The target is a RidA family protein from Pseudomonadota, shown here as a single chain that may be one domain of the full sequence.

Target sequence: MTLQKKLHRSGPYADLFSQGVQVDNTLYLAGQVGMDDSGSIPDDLLSQMTLAYQNVASVLAEFGAGMDNIVDETWFVTDVNDCMAQVEALFTQRHMIYGKAPEVSQTLVQIGALVDPALKIEIKCIAVLG

The starting design is an antibody Fv, a VH paired with a VL.

Starting design: VH: EVKLHQSGAELVNPGASVKISCKAPGYKSTRLRLEWVKQRPGHGLEWIGEIQLKDGNANYNEKFKDKATFTADTSSNTAYMQLSSLTSDDSAVYYCAKDKFQYWGQGTTVTVSS VL: DIELTQSPSSMYASLGERVTITCKASQDIFVLLNWFQQKPGKSPKTLIYHVIQLMDGVPSRFSGSGSGQDYSLIISSLEFEDMGIYYCLQTSKKPLTFGGGTKLELK

The predicted pose of the binder on its target:
């Protein structure tokens, strides 16, 4: 039996990998960073987190999905101490982004680097269509 | 504190062109992106577009793509906006801003003589 | 284009009063909304970016809330220096668009 994949490619890396892959009702999303569609990266973590979620939502929309479909997320941060120092503001904004208390599992870890030194966070999500 | 400094007021004839500058002295980021805004009394604020200084990549509001041209000088952290074929509708205060409008320039008044 | 509708277009308020100004977007702008103040003859001054983040030097009596399409700027206790025009701005989708403004005057 051949695995059936529905692919979505967009943005500056569309030639390198799929930003979204659907298998049955499960969506596997490429990690998203705090970069807008103009290539601008804000200096602060809160703005980068917000843009990363906007980019996740944009890919979800291509599959007819929204933030409610996310079941798992991972935060890759470059400085976990900086992140925890502002965690209340970050999670308040995250609650507003989801529109409710998020029904997702989450991992938050520090990594050595992201692909651009200006990046402070990357968010990777798995979603399920309902 | 990052301060944006714009060029001075301009009085120009209809049909002419004008070039406005916006400088961000002391800014060290290679990803500096500047926004341009038009404000006329009684007409609110309009986004003209934006430019990344490092590579000159620009995005224009469709309403302004035949009116405004952006250029940049990376060595001086200066962006330029040229307005062409000026009419009385182009008389306004023009602002530059950075970091998605977190910081604003002081404005440049352009007056197109009648 | 995303339309931002501010309410009210103008208002009078007393010193010490709690003031709420609203901004409604024509579609979801994903908390990518800024608030700025402009006084007569002056350049704009951003108060809040991305709904909740206060710019340095902005008094703590200013706060923001909202998500999706509905956003508010709140001044918890009005001061004389808060008179001016308040605008919202969305940065979610190009072209970037501004609210029509709310003029705040002393009662």
């Amino acid at each position: 039996m051949t695995l059936q994949k529905k692919l979505h490619r967009s943005g500056p890396y569309a030639d390198l990998f799929s930003q979204g892959v659907q298998v049955d009702n499960t969506l596997y999303l490429a990690g998203q960073v705090g970069m807008d569609d103009s290539g601008s990266i804000p200096d602060d973590l809160l703005s980068q987190m917000t843009l990363a979620y906007q980019n996740v939502a944009s890919v979800l929309a291509e599959f007819g999905a929204g933030m409610d479909n996310i079941v798992d997320e991972t935060w890759f941060v470059t400085d976990v101490n900086d992140c925890m120092a502002q965690v209340e503001a970050l999670f308040t904004q995250r609650h507003m982004i989801y529109g409710k208390a998020p029904e997702v599992s989450q991992t938050l870890v520090q990594i050595g680097a992201l692909v651009d030194p200006a990046l402070k966070i990357e968010i990777k999500c798995i979603a399920v269509l309902g | 504190e990052v301060k944006l400094h714009q060029s001075g007021a301009e009085l120009v004839n209809p049909g002419a062109s004008v070039k406005i500058s916006c400088k961000a002295p002391g800014y060290k980021s290679t990803r500096l992106r500047l926004e341009w805004v038009k404000q006329r009394p009684g007409h609110g604020l309009e986004w003209i577009g934006e430019i990344q200084l490092k590579d000159g990549n620009a995005n224009y509001n469709e309403k302004f793509k035949d009116k405004a041209t952006f250029t940049a000088d990376t060595s001086s952290n200066t962006a330029y906006m040229q307005l062409s074929s000026l009419t009385s509708d182009d008389s306004a205060v023009y602002y530059c801003a950075k970091d998605k409008f977190q910081y604003w320039g002081q404005g440049t008044t352009v007056t197109v003589s009648s | 284009d995303i339309e931002l509708t501010q309410s009210p277009s103008s208002m009078y308020a007393s010193l010490g009063e709690r003031v709420t100004i609203t901004c409604k977007a024509s579609q979801d702008i994903f908390v990518l909304l800024n608030w700025f103040q402009q006084k007569p003859g002056k350049s704009p001054k951003t108060l809040i970016y991305h709904v909740i983040q206060l710019m340095d030097g902005v008094p703590s009596r200013f706060s923001g809330s909202g998500s999706g399409q509905d956003y508010s700027l709140i001044i918890s206790s009005l001061e004389f220096e808060d008179m001016g025009i308040y605008y919202c701005l969305q940065t979610s989708k190009k072209p970037l668009t501004f609210g029509g403004g709310t003029k705040l005057e002393l009662k």

Residues are numbered sequentially along each chain, not by an antibody scheme. Every structure and every change in binding described here comes from computation; nothing has been measured at the bench.

In its modelled pose, the starting design divides the site between its two chains. VH faces a polar, acidic loop of the target. Its Arg31 pairs with target Asp116 and packs on target Ile41, Lys100 pairs with target Asp36, and Glu50 and Asn59 hydrogen-bond to target Ser38. VH Asp99 sits near target Asp43, a proximity of like charges. VL covers a more apolar, helical surface: Phe30, Val31 and Leu32 in CDR-L1, with Val51 and Ile52 in CDR-L2, lie against target residues that include Thr50, Gln54, Met96 and Ile97. At its edges, VL His50 and Ser92 hydrogen-bond to the target, and Lys94 pairs with target Asp37. This design is the first running best.

## N59T in VH

The N59T variant is likely to bind the target about as well as the running best, which stays unchanged. Asn59, in CDR-H2, hydrogen-bonds to target Ser38. Thr59 is shorter and retains only a marginal contact with that serine. The hydrogen bond is lost at no clear predicted cost, so it probably contributes little here.

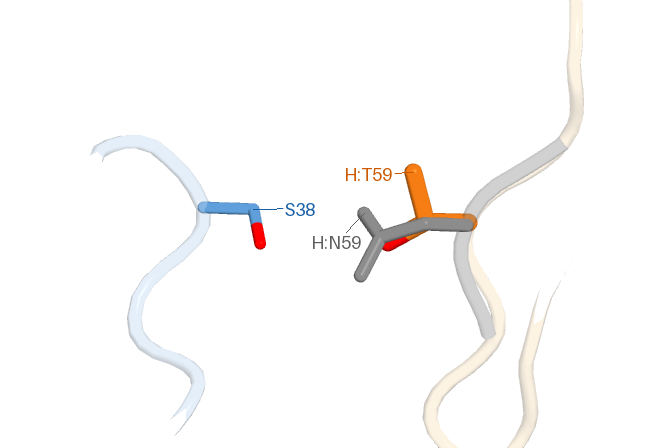
Close-up of N59T in VH beside target Ser38, with the old side chain in gray, the new one in orange and the target in blue; the old binder is laid onto the new pose. Throughout, dashed lines are the polar contacts of just the one model drawn; the text counts only contacts that most of the models share.

## I52S in VL

I52S is probably looser than the running best and is not kept. Ile52, in CDR-L2, packs on target Met96. Ser52 instead hydrogen-bonds to target Gln93, while VL Ser67 also loses its packing on Met96. A small polar side chain probably cannot replace the apolar contact that isoleucine gives the methionine, even with a new hydrogen bond.

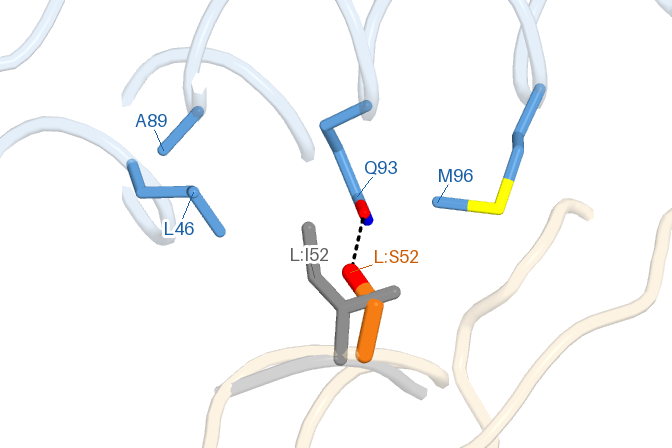
Close-up of I52S in VL, with target Leu46, Ala89, Gln93 and Met96.

## S92N in VL

Introduced into the running best, S92N produces no net change in predicted binding, and the running best stands. Ser92, in CDR-L3, hydrogen-bonds to target Gln54 through both its side chain and its backbone; Asn92 keeps only the side-chain bond. Contacts from VL Leu32 to target Thr50, Val51 to Met96 and Lys94 to Ser38 also disappear. The contacts alone would suggest a loss, so they do not explain the neutral result.

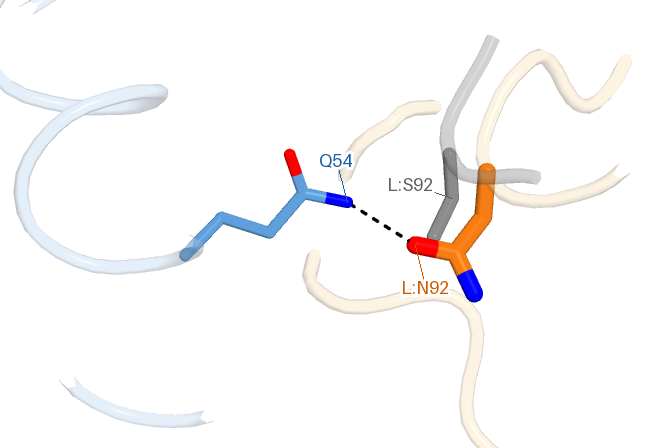
Close-up of S92N in VL, with target Gln54.

## V31G in VL

The complex formed by the target and the binder bearing V31G is likely much looser than with the running best, so Val31 remains. This CDR-L1 valine packs on target Gln93, Met96 and Ile97. Gly31 has no side chain to fill that space, and the model places no reliable contact there. Loss of apolar packing is the likely reason.

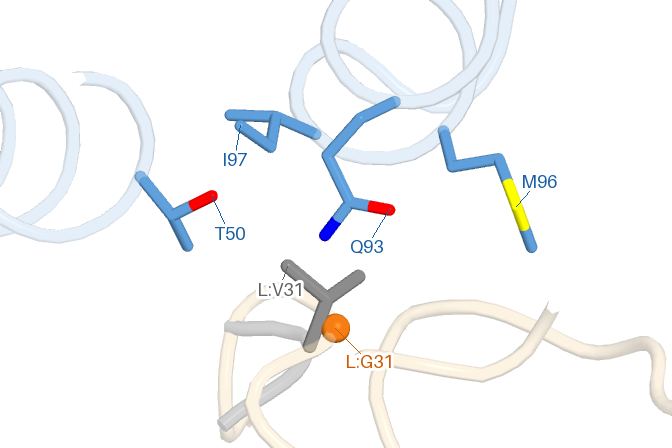
Close-up of V31G in VL, with target Thr50, Gln93, Met96 and Ile97.

## F30Q in VL

The F30Q variant is likely to bind the target far less avidly than the running best, and it is dropped. Phe30, in CDR-L1, packs on target Tyr53, Gln54, Ala57, Met67 and Ile97. No contact can be assigned to Gln30 with confidence. A polar, non-aromatic side chain is probably a poor substitute in this largely apolar patch.

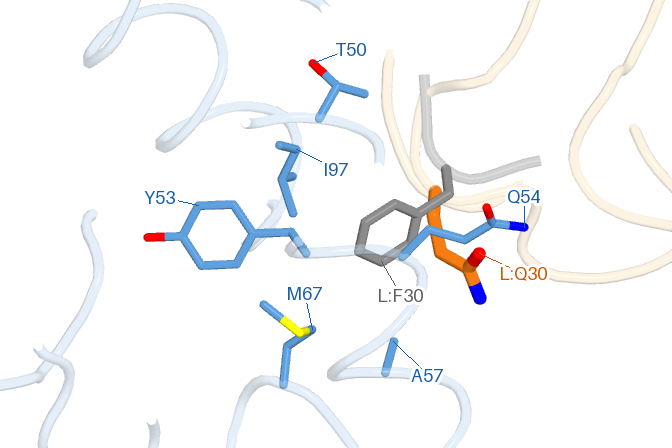
Close-up of F30Q in VL, with target Thr50, Tyr53, Gln54, Ala57, Met67 and Ile97.

## N57E in VH

N57E is probably indistinguishable from the running best, which is retained. Asn57, in CDR-H2, makes no steady contact with the target, and neither does Glu57. With nothing gained or lost at the interface, a neutral prediction is unsurprising, although the mutation adds a negative charge.

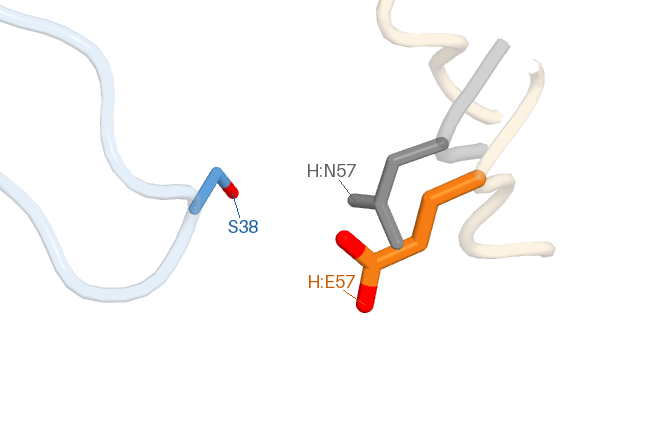
Close-up of N57E in VH, with target Ser38.

## S29N in VH

Introduced into the running best, S29N produces a predicted gain in binding to the target and is carried forward. Neither Ser29 nor Asn29, in CDR-H1, makes a steady contact with the target in this pair of models. The only listed changes are losses in VL, where Val31 no longer packs on target Ile97 and Ser67 no longer packs on Met96. The contacts therefore leave the gain unexplained.

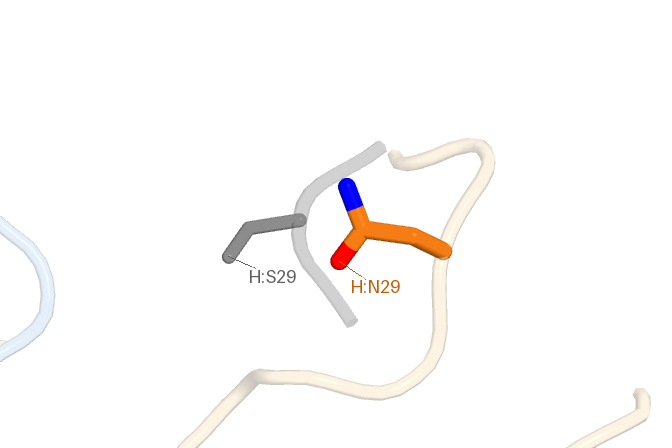
Close-up of S29N in VH, with the old binder laid onto the new pose; no target residue lies close enough to be drawn.

## R33K in VH

The complex formed by the target and the binder bearing R33K, now alongside Asn29, is likely looser than with the running best. Arg33 is kept. In CDR-H1, Arg33 packs on target Ser40; Lys33 does the same and adds a salt bridge with target Asp36 and a hydrogen bond to Ser38. VL Val31 and Ser67 also gain packing, while VL Lys94 loses its hydrogen bond to Ser38. This mostly richer set of contacts does not account for the predicted loss.

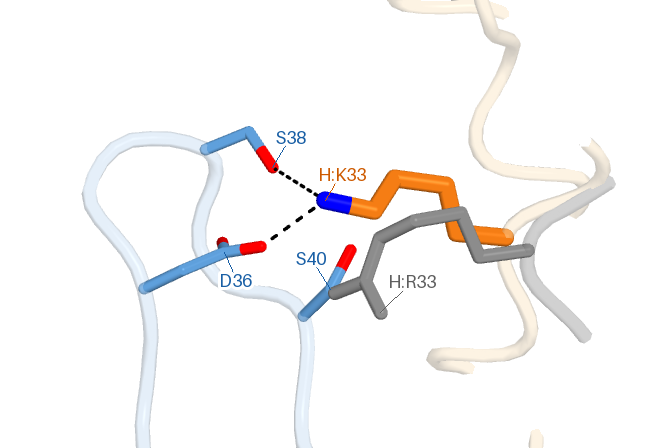
Close-up of R33K in VH, with target Asp36, Ser38 and Ser40; the old binder is laid onto the new pose.

## L32W in VL

The L32W variant is likely to bind the target more avidly than the running best and replaces it. Leu32, in CDR-L1, packs on target Thr50, Leu51 and Gln54. Trp32 keeps all three contacts and adds a hydrogen bond to Gln54. Its larger aromatic surface, together with its ability to hydrogen-bond, probably suits this mixed apolar and polar spot. Elsewhere, VH Asn29 now packs on target Ala118, and VH Arg33 takes up a salt bridge with Asp36 as VH Lys100 gives one up.

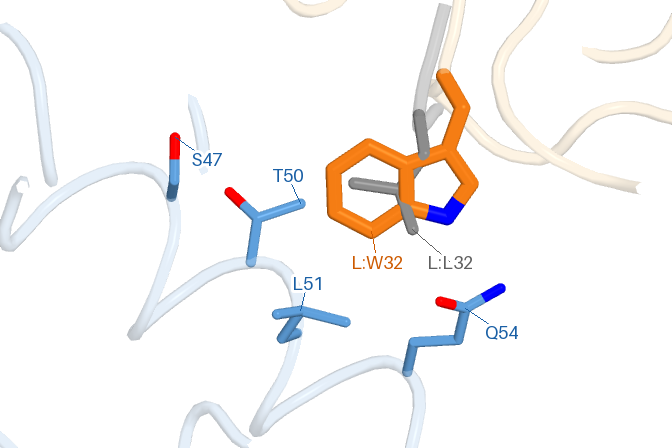
Close-up of L32W in VL, with target Ser47, Thr50, Leu51 and Gln54.

## R33K in VH, with Trp32 in VL

R33K, tried again now that VL carries Trp32, is probably tighter than the running best and is carried forward. Here Arg33 already pairs with target Asp36, hydrogen-bonds to Ser38 and packs on Ser40. Lys33 keeps the salt bridge and the packing but not the hydrogen bond. VH Gln52 also exchanges a hydrogen bond to the backbone of Ser38 for packing on Ser40. The same mutation is predicted to be unfavorable with Leu32, so its effect depends on that VL residue, though the contacts do not show why.

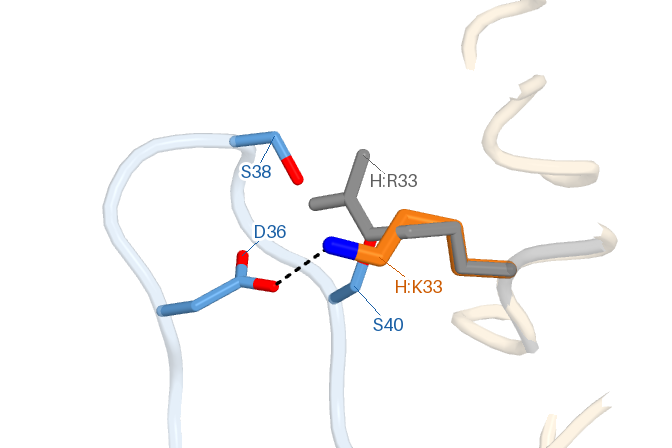
Close-up of R33K in VH in the Trp32 background, with target Asp36, Ser38 and Ser40.

## Q102R in VH

Introduced into the running best, Q102R produces a predicted loss in binding to the target, and Gln102 stays. This CDR-H3 glutamine hydrogen-bonds to target Asp44 and Ser47. Arg102 forms a salt bridge with Asp44 but gives up Ser47, while VH Asp99 loses packing on target Asp43 and VL His50 loses packing on Leu46. The added charge pairing probably does not repay these losses.

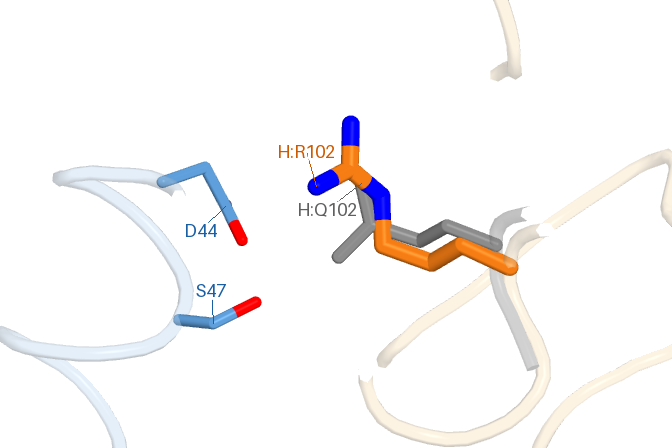
Close-up of Q102R in VH, with target Asp44 and Ser47.

## Q102V in VH

The complex formed by the target and the binder bearing Q102V is likely looser than with the running best, which again keeps Gln102. Val102 has no steady contact with the target, so the hydrogen bonds to Asp44 and Ser47 both vanish. An apolar side chain cannot form them, which probably explains the loss.

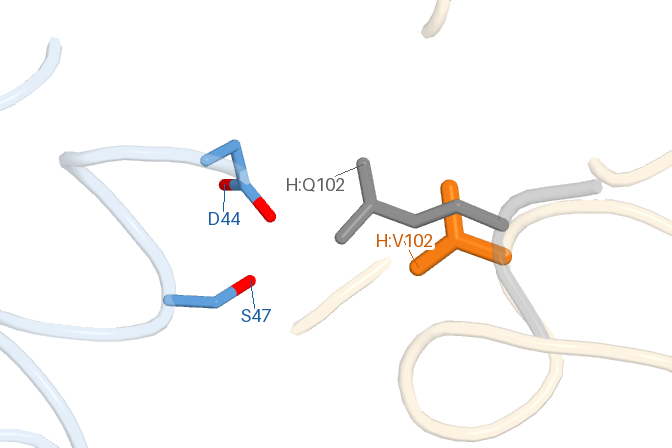
Close-up of Q102V in VH, with target Asp44 and Ser47.

## V31W in VL

The V31W variant is likely to bind the target far less avidly than the running best and is rejected. In the current model, Val31 packs on target Met96. Trp31 touches more of the target, packing on Thr50, Met96 and Ile97, but VL Phe30 loses its packing on Gln54 and Ile97, and the backbone of VL His50 loses its hydrogen bond to Gln93. The bulk of tryptophan probably disturbs its neighbors.

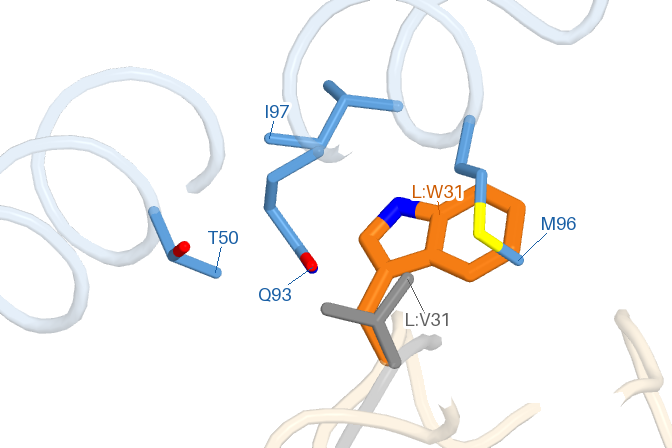
Close-up of V31W in VL, with target Thr50, Gln93, Met96 and Ile97.

## F30I in VL

F30I is probably looser than the running best, so Phe30 remains. The phenylalanine packs on target Gln54 and Ile97, whereas Ile30 makes only slight contact with Met96. VL Trp32 also loses its hydrogen bond to Gln54. Isoleucine is apolar but smaller and not aromatic, and it probably fills this space less well.

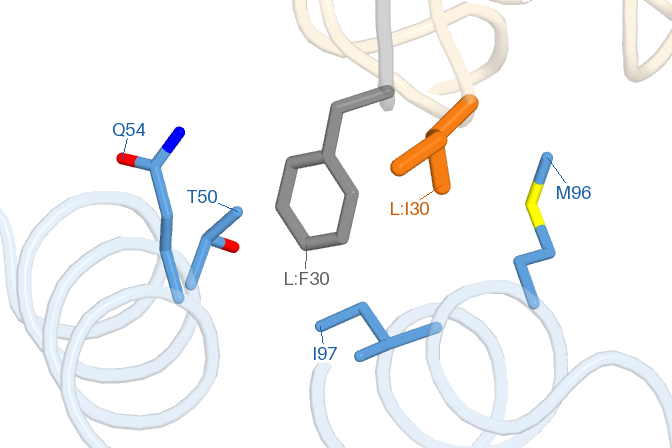
Close-up of F30I in VL, with target Thr50, Gln54, Met96 and Ile97.

## V31T in VL

Introduced into the running best, V31T produces a large predicted loss in binding to the target, and Val31 is retained. Threonine is close to valine in size but carries a hydroxyl group, and the model gives it no dependable contact in place of the packing on target Met96. The added polarity is the likely problem.

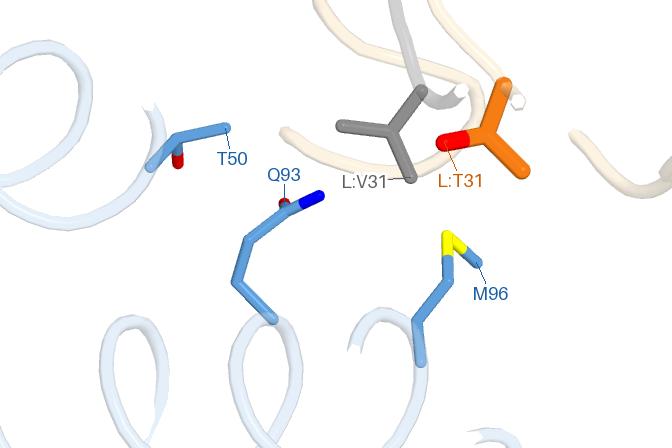
Close-up of V31T in VL, with target Thr50, Gln93 and Met96; the variant is laid onto the earlier design's pose.

## R31E in VH

The complex formed by the target and the binder bearing R31E is likely much looser than with the running best, so Arg31 stays. Arg31 pairs with target Asp116, hydrogen-bonds to the backbone of Gly39 and packs on Ile41, with a further backbone-to-backbone hydrogen bond to Ile41. Glu31 only grazes Ile41 and Asp43. Contacts made by VH Asn29 and Lys33 are lost as well. Placing a negative charge in this acidic surrounding is probably the main fault.

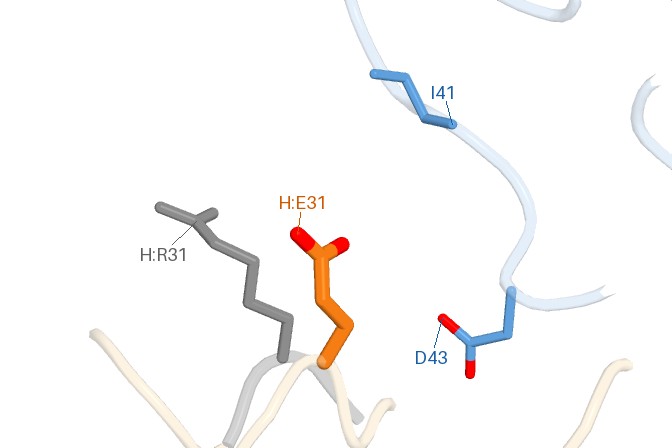
Close-up of R31E in VH, with target Ile41 and Asp43; the old binder is laid onto the new pose.

## The final design

The overall best design carries S29N/R33K in VH and L32W in VL, and is predicted to bind far more tightly than the starting design.

Final design: VH: EVKLHQSGAELVNPGASVKISCKAPGYKNTRLKLEWVKQRPGHGLEWIGEIQLKDGNANYNEKFKDKATFTADTSSNTAYMQLSSLTSDDSAVYYCAKDKFQYWGQGTTVTVSS VL: DIELTQSPSSMYASLGERVTITCKASQDIFVWLNWFQQKPGKSPKTLIYHVIQLMDGVPSRFSGSGSGQDYSLIISSLEFEDMGIYYCLQTSKKPLTFGGGTKLELK

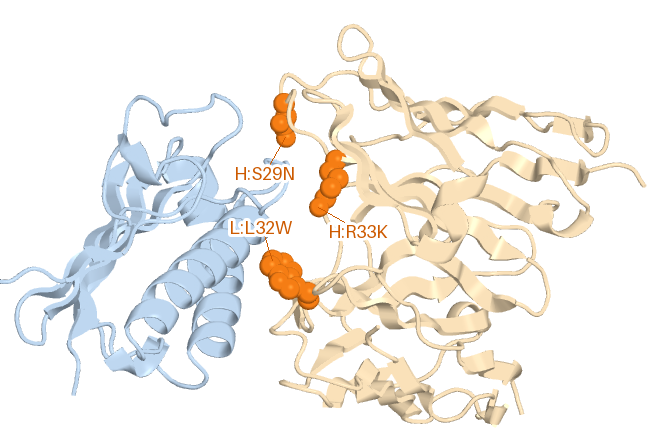
The whole final complex, with the target in pale blue, the binder in pale orange and the side chains that differ from the start shown as orange spheres.

## What this target wants from a binder

The predictions favor a binder that meets two different surfaces. Against the helical surface around target Thr50, Gln54, Met96 and Ile97, VL should present a closely fitted, mainly apolar group. Position 30 favors phenylalanine over both glutamine and isoleucine. Position 31 favors valine: glycine, threonine and tryptophan are all predicted to be much worse, so neither lost packing, added polarity nor extra bulk is tolerated. Position 32 favors tryptophan over leucine, and position 52 favors isoleucine over serine.

Against the acidic loop and target Asp116, VH should present positive charge at position 31, where glutamate is strongly disfavored. Position 33 also carries a positive residue throughout, but the choice between arginine and lysine depends on the VL partner: lysine is favored with Trp32 and disfavored with Leu32. Position 102 favors glutamine, which reaches both Asp44 and Ser47; neither a charged arginine nor an apolar valine serves as well. Asparagine at position 29 is favored over serine, for reasons the contacts leave open.

VH positions 57 and 59 and VL position 92 appear tolerant of the single substitutions tried. A further caution is that counting contacts can mislead, since Trp31 in VL and the first trial of Lys33 in VH both gain contacts yet are predicted to bind less well.